# Designing an antibody Fv against a KH domain-containing protein

The target is a KH domain-containing protein: MRNFDNDTLRVITAFENITGTEVRDCICSETIYFLVSPGKIAMTIGKNGNNIKTAEKMLGKPIKVFEWAEDERELIRNLIIRAQKIELKDDKAIVTINQEDRGAIIGREGYNIKIIRELLVRNSNVKELKIVP

The starting Fv, with heavy (HC) and light (LC) chains each numbered sequentially: VH: EVQLVQSGAEVKKPGSSVKVSCKASGGSLLLSAISWVRQAPGQGLEWMGGIIPILDIINYAQKFQGRVTITADESTSTAYMELSSLRSEDTAVYYCARRSVRLRSPSDSWGQGTLVTVSS VL: NFMLTQPHSVSESPGKTVTISCTRSSGEINSGFVYWYQQRPGSAPTTVIYRGDKRPSGVPDRFSGSIDSSSNSASLTISGLKTEDEADYYCQSNDGGFGPWVFGGGTKLTVL

A model of the two together, with the target as the first chain:
Amino acid sequence: MRNFDNDTLRVITAFENITGTEVRDCICSETIYFLVSPGKIAMTIGKNGNNIKTAEKMLGKPIKVFEWAEDERELIRNLIIRAQKIELKDDKAIVTINQEDRGAIIGREGYNIKIIRELLVRNSNVKELKIVP
Amino acid sequence: EVQLVQSGAEVKKPGSSVKVSCKASGGSLLLSAISWVRQAPGQGLEWMGGIIPILDIINYAQKFQGRVTITADESTSTAYMELSSLRSEDTAVYYCARRSVRLRSPSDSWGQGTLVTVSS
Amino acid sequence: NFMLTQPHSVSESPGKTVTISCTRSSGEINSGFVYWYQQRPGSAPTTVIYRGDKRPSGVPDRFSGSIDSSSNSASLTISGLKTEDEADYYCQSNDGGFGPWVFGGGTKLTVL
């Protein structure tokens, strides 16, 4: 069970009620990152993107949605969908990607990968995440 | 478990107002969606409106728009419903109902009801 | 706005199974969550099913809920009927998490 501050709880509450999907974790930044319960991505998006568009309008920020998984390898796959290879040893993960995907996965000034790493660490036993190349 | 205790029965004259309270214990009112539902004698359940404090949302049923005011006081964990310009057809049992705003820790509860009788 | 239609009454013998329907008039049944409430005479309602098919703690597992998109309806099923199940049952839904609540007209269950 995770403690959220009131601003984050407001964001989660609005999102859950618009989309009807359980939120497991949320990191609110310039973009709002949600980690939702398994099997809920289609419901989160909604018919013709209606649910996600409504949520973005109400919350005033872009939204990224990822699917939670109990299995660490599956969780990493969900967080980095274009990963080519995932190596797990102890509490460390090494993820191999195509060079052409690096910009999107890392994001401007490392913005995206910083948040992805935080979501992974908060929701698994993984403590370190390295992207190769 | 959140428990809801409502104020006692009231007898009112037509044209007056009534304010019913709903005190929550065992949980946060901030993280609650509170609805007010009434039931006239021998009739079904009728939604009057609701409040979601963490979102600053208050909705009223169209039928009651302009006569009903719903508020919440976080410091006392109490929600209120005030109905003005009372008529004999407003005689009913008034319930508050609470839902947790979080889908992952659902809890639902109903108050015991408050009988409001409107008679000359 | 939409309406929810329930049968006015149903009856069945102890030990048997009853199903109470709740049909939505317009829009999709899945546009919001469906709740079911039990109200015994002289008492406040209590929630027996939330979000279509889930039971609150303390509600017997002989109560179940389901959604049928093809008939645009929800159902409450009570198996192994007991005389204590005799009550009024209401379905309720809304559009999205913030829309007005709509109640069905209620169903009086008689256990004979």

However plausible they look, all structures and binding effects here are computed, not measured.

1. Keep, cut or indifferent: histidine in place of HC Leu30, tyrosine in place of HC Ile54, aspartate in place of LC Glu28 and asparagine in place of LC Arg51? Cut; predicted binding worsens greatly. In the parent sequence, HC Ile54 rests against target Leu9, Arg10 and Thr13, and LC Arg51 forms a salt bridge with target Glu22. Tyrosine may be too bulky for that helical patch, but the mutant cannot be placed reliably, so the cause is uncertain.

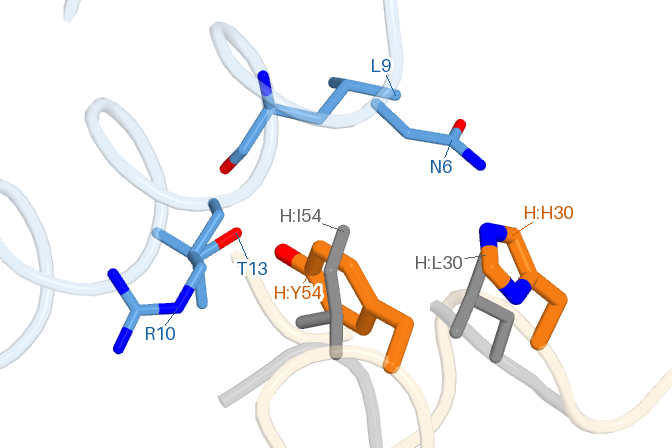
Tyrosine in place of HC Ile54 and histidine in place of HC Leu30 (old gray, new orange), overlaid on the parent's pose beside target Asn6, Leu9, Arg10 and Thr13 (blue). The close-ups each come from a single predicted structure, whose polar contacts are dashed; the description keeps to bonds found in a majority of the models.

2. Are tyrosine in place of HC Leu30, leucine in place of HC Ile54 and threonine in place of LC Phe98 an upgrade over the parent sequence? No, a predicted downgrade. HC Tyr30 gains a hydrogen bond to target Arg10, but HC Leu54 loses target Thr13, and LC Thr98 only grazes target Asn17, where phenylalanine packed. The lost packing may outweigh the gains.

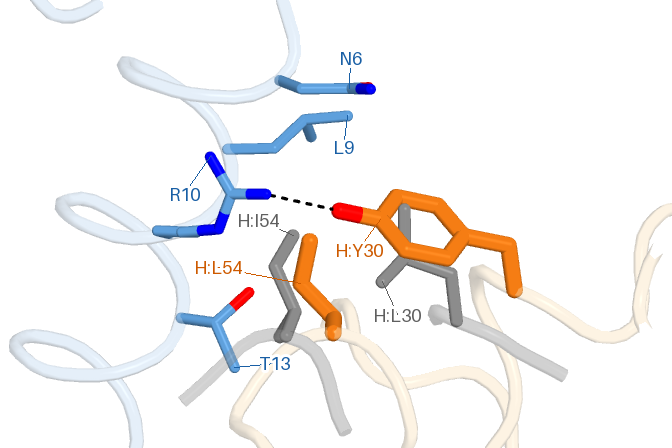
Leucine in place of HC Ile54 and tyrosine in place of HC Leu30, with target Asn6, Leu9, Arg10 and Thr13.

3. May I ask whether leucine in place of HC Arg102 and asparagine in place of LC Gly96 are bad news for binding? Neither good nor bad, by prediction, so the parent sequence stays. HC Leu102 meets target Met1, giving up arginine's salt bridge to target Glu16 and hydrogen bond to the target Val23 backbone. LC Asn96 brushes target Asn17 and Ile18, and LC Arg51 loses its salt bridge. These polar links seem dispensable, unless gains offset them.

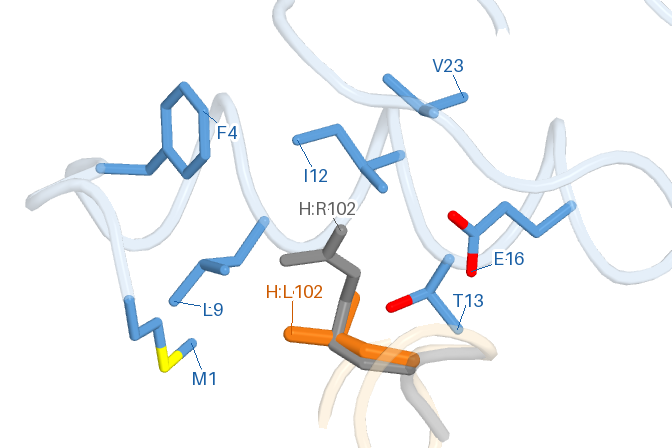
Leucine in place of HC Arg102, with target Met1, Ile12, Glu16 and Val23.

4. Do phenylalanine in place of HC Ile54 and proline in place of LC Phe33 make this a better binder? No, the prediction is a worse one. No dependable pose emerges. An aromatic ring may crowd the target helix where isoleucine fitted, or proline may distort the first LC binding loop, where phenylalanine only skimmed target Gly20.

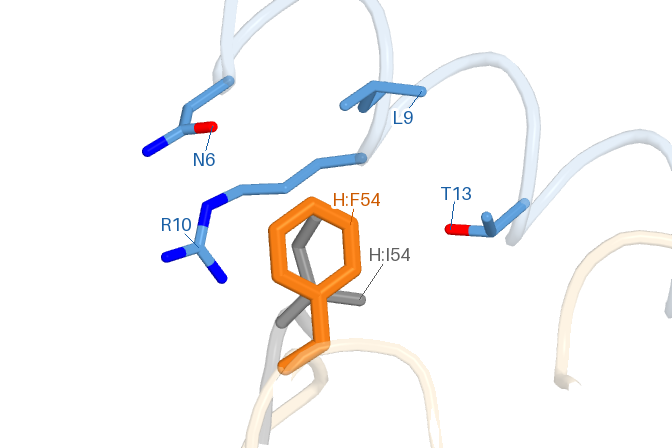
Phenylalanine in place of HC Ile54, with target Leu9, Arg10 and Thr13.

5. Do asparagine in place of HC Leu103, glutamate in place of HC Arg104, glutamine in place of LC Gly97 and valine in place of LC Phe98 leave binding intact? No, they are expected to impair it severely. HC Leu103 lies across target Glu16, Gly20, Thr21 and Glu22 in the parent sequence, with HC Arg104 also against Glu22. Losing that nonpolar cover and adding negative charge near an acid could both hurt, though the mutant's pose is unresolved.

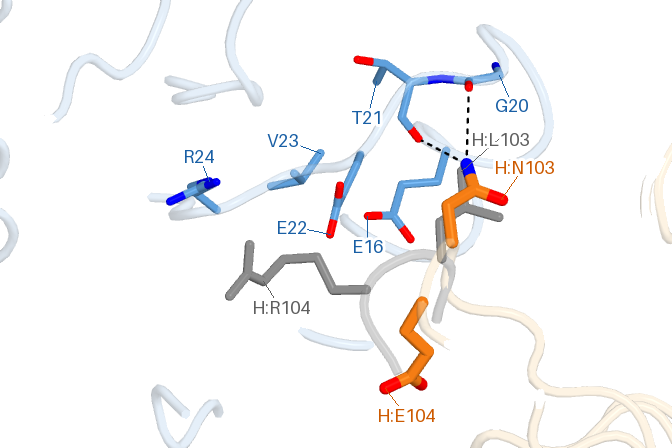
Asparagine in place of HC Leu103 and glutamate in place of HC Arg104, with target Glu16, Gly20, Thr21, Glu22 and Arg24.

6. What is the call on aspartate in place of HC Ser105 and asparagine in place of LC Gly96: keep, cut or indifferent? Keep; modelled binding improves, and this becomes the parent sequence. HC position 105 has no stable target contact before or after, LC position 96 still just grazes target Asn17, and LC Arg51 loses its bridge to target Glu22. The contacts do not explain the gain.

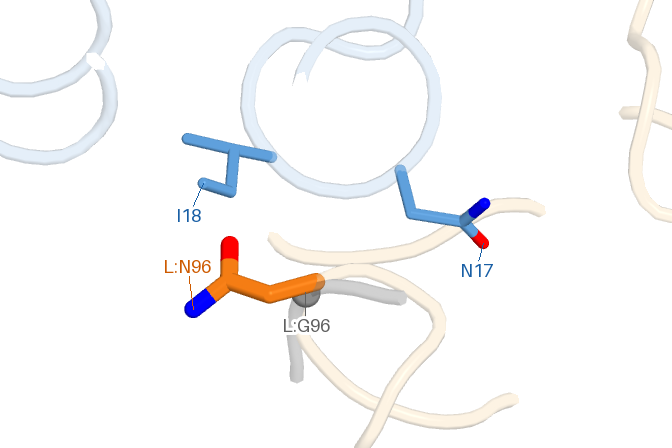
Asparagine in place of LC Gly96, with target Asn17 and Ile18.

7. Are glycine in place of HC Ser100, leucine in place of HC Arg102 and leucine in place of LC Phe98 an upgrade? Yes, a predicted upgrade, and all three carry forward. HC Leu102 trades the bridge to target Glu16 for light contact with a partly nonpolar patch including target Met1, Leu9 and Ile12, while HC Arg104 takes over the hydrogen bond to target Val23. LC Leu98 keeps target Asn17 and Met58 but loses Ile18. HC Gly100 has no steady contact and might help the loop settle, but no single substitution can be credited.

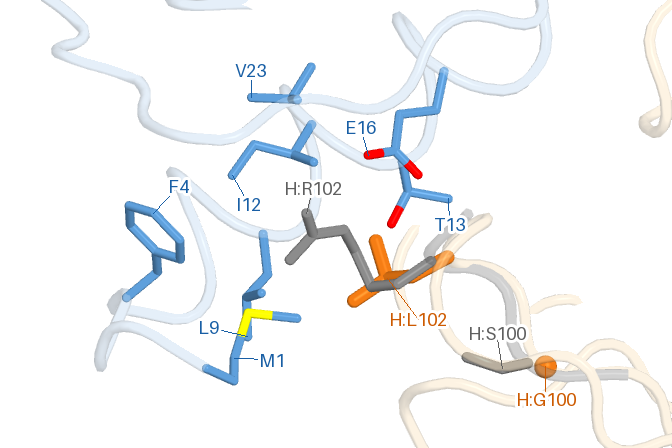
Leucine in place of HC Arg102 and glycine in place of HC Ser100, with target Met1, Leu9, Ile12 and Glu16.

8. Is it bad news to put leucine in place of HC Val101, valine in place of HC Leu102, phenylalanine in place of HC Arg104 and proline in place of LC Asn96? Yes, very bad news for predicted binding. In the parent sequence, HC Val101 sits on target Thr13 and hydrogen-bonds through its backbone to target Asn17, while HC Arg104 makes polar links to target Glu22 and Val23. Phenylalanine's side chain cannot supply those links, but without a trustworthy pose the blame cannot be divided.

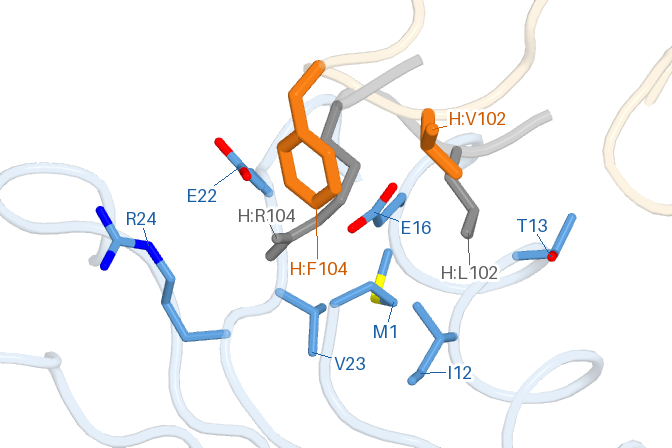
Phenylalanine in place of HC Arg104 and valine in place of HC Leu102, overlaid on the parent's pose beside target Met1, Ile12, Glu22 and Val23.

9. Does the binder get better with phenylalanine in place of HC Leu30, threonine in place of HC Arg104 and aspartate in place of LC Gly97? No, it is computed to get far worse, and its placement is uncertain. HC Leu30 hardly met target Asn6. Threonine probably lacks arginine's reach to target Met1, Glu22 and Val23, and aspartate may strain a loop that glycine brings close to target Asn17.

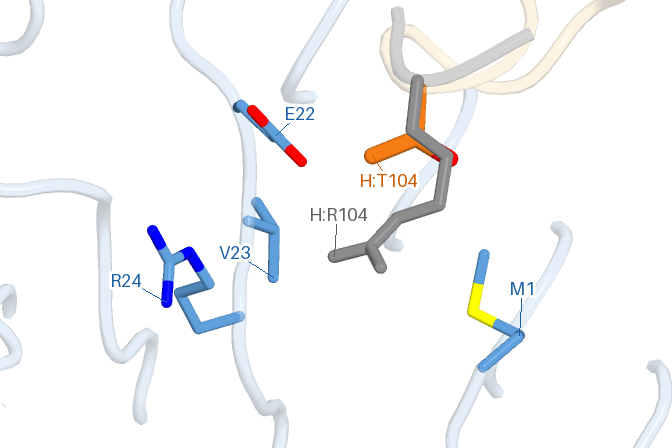
Threonine in place of HC Arg104, overlaid on the parent's pose beside target Met1, Glu22, Val23 and Arg24.

10. Does binding stay intact with phenylalanine in place of HC Leu31 and aspartate in place of HC Leu102? No, modelled binding is badly impaired, with no reliable pose. Phenylalanine may overfill the space HC Leu31 occupies against target Leu9. Aspartate would bring negative charge beside target Ile12 and Glu16, probably a poor match for both.

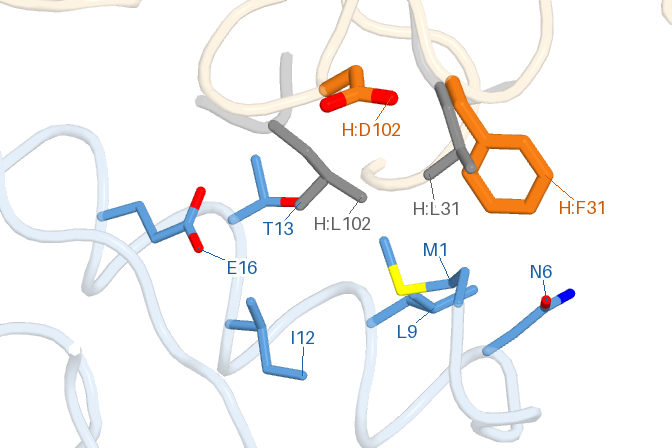
Aspartate in place of HC Leu102 and phenylalanine in place of HC Leu31, overlaid on the parent's pose beside target Leu9, Ile12 and Glu16.

11. Keep, cut or indifferent: arginine in place of HC Leu102, glutamate in place of HC Ser107 and phenylalanine in place of LC Leu98? Cut; predicted binding worsens. HC Arg102 regains its links to target Glu16 and Val23, and LC Phe98 adds target Ala14 and Ile18, while HC Ile54 loses target Asn6. Extra contacts evidently need not help, although HC Glu107, with no stable contact of its own, could be responsible.

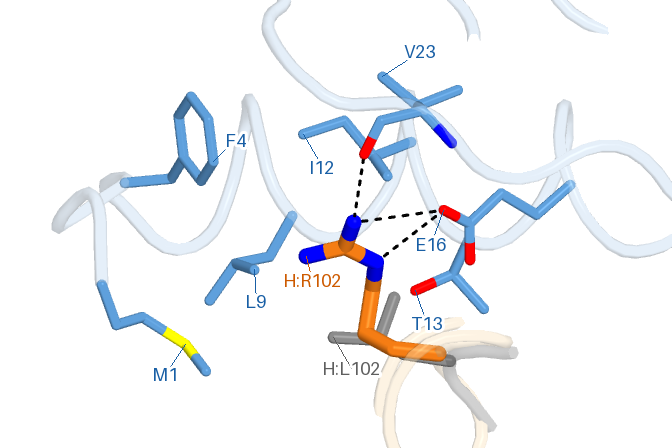
Arginine in place of HC Leu102, with target Ile12, Glu16 and Val23.

12. Is a mutant with isoleucine in place of HC Leu29, serine in place of HC Ala33, glycine in place of HC Asp56 and leucine in place of HC Ile57 an upgrade? Yes, it is predicted to be, and it becomes the parent sequence. None of the new residues steadily touches the target, and HC Asp56 only brushed target Arg10. Elsewhere, LC Gly97 gains a backbone-to-backbone hydrogen bond with target Asn17 and LC Leu98 reaches target Ile18, while HC Ile54 releases target Asn6 and HC Arg104 releases target Val23. This suggests an indirect reseating of the Fv.

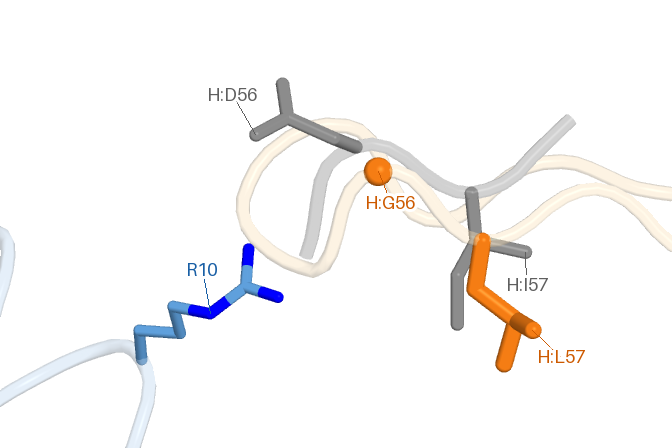
Glycine in place of HC Asp56 and leucine in place of HC Ile57, with target Arg10.

13. Would methionine in place of both HC Ile54 and HC Arg104 be bad news? Yes, expected binding is far worse. Isoleucine nestles against target Leu9, Arg10 and Thr13, and arginine lies on target Met1. Flexible, neutral methionine may replace neither the branched shape nor the charge, though the mutant yields no credible pose to check.

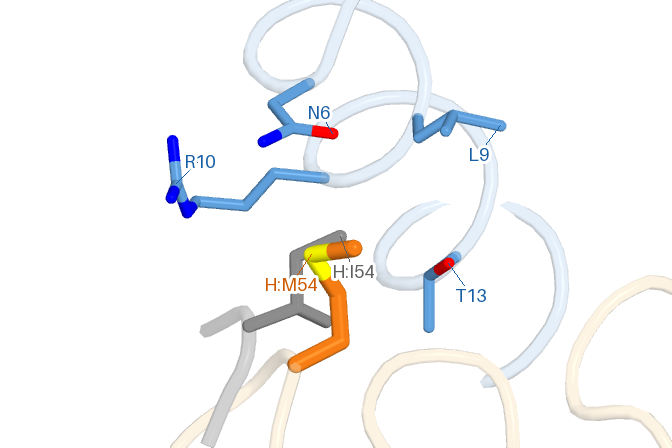
Methionine in place of HC Ile54, with target Leu9, Arg10 and Thr13.

14. Do arginine in place of HC Leu30, alanine in place of HC Ser33, aspartate in place of HC Gly56 and isoleucine in place of HC Leu57 make a better binder? No, a worse one by prediction. HC Asp56 forms a salt bridge with target Arg10, but HC Arg30 puts positive charge near that same residue, and HC Leu31 and LC Asn96 lose target Leu9 and Ile18, respectively. Repulsion and lost packing may outweigh the bridge.

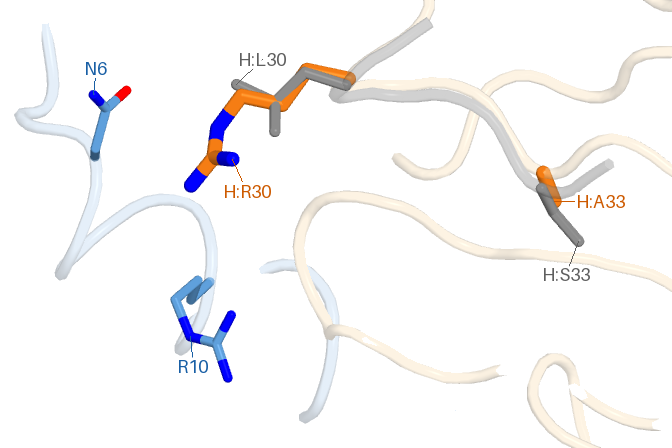
Arginine in place of HC Leu30 and alanine in place of HC Ser33, with target Asn6 and Arg10.

The best design is mutant 12, confidently modelled and predicted to bind far better than the start: VH: EVQLVQSGAEVKKPGSSVKVSCKASGGSILLSSISWVRQAPGQGLEWMGGIIPILGLINYAQKFQGRVTITADESTSTAYMELSSLRSEDTAVYYCARRGVLLRDPSDSWGQGTLVTVSS VL: NFMLTQPHSVSESPGKTVTISCTRSSGEINSGFVYWYQQRPGSAPTTVIYRGDKRPSGVPDRFSGSIDSSSNSASLTISGLKTEDEADYYCQSNDNGLGPWVFGGGTKLTVL

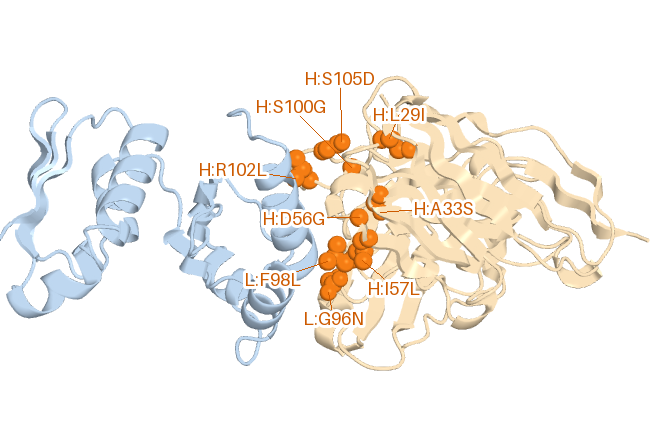
The final complex, with the target pale blue, the binder pale orange and side chains that differ from the start as orange spheres.

What does this target want from a binder? The predictions favor medium-sized aliphatic side chains along its helix from Leu9 to Ile18: HC Leu31, Ile54, Leu55, Val101 and Leu102, plus LC Leu98. HC Leu103 covers the adjoining target loop, and LC Asn96 rests on target Ile18. Backbone hydrogen bonds run from HC Ile54 to target Arg10, from HC Leu103 to target Glu16, and from HC Val101 and LC Gly97 to target Asn17. LC Glu28 pairs with target Lys47, whereas the starting salt bridges appear optional.

The predictions also favor retaining HC Ile54, HC Arg104 and LC Gly97, and avoiding aromatic bulk at HC 31 or 54, negative charge at HC 102 or 104, and positive charge near target Arg10. Each of those substitutions came with others, so these preferences remain inferences.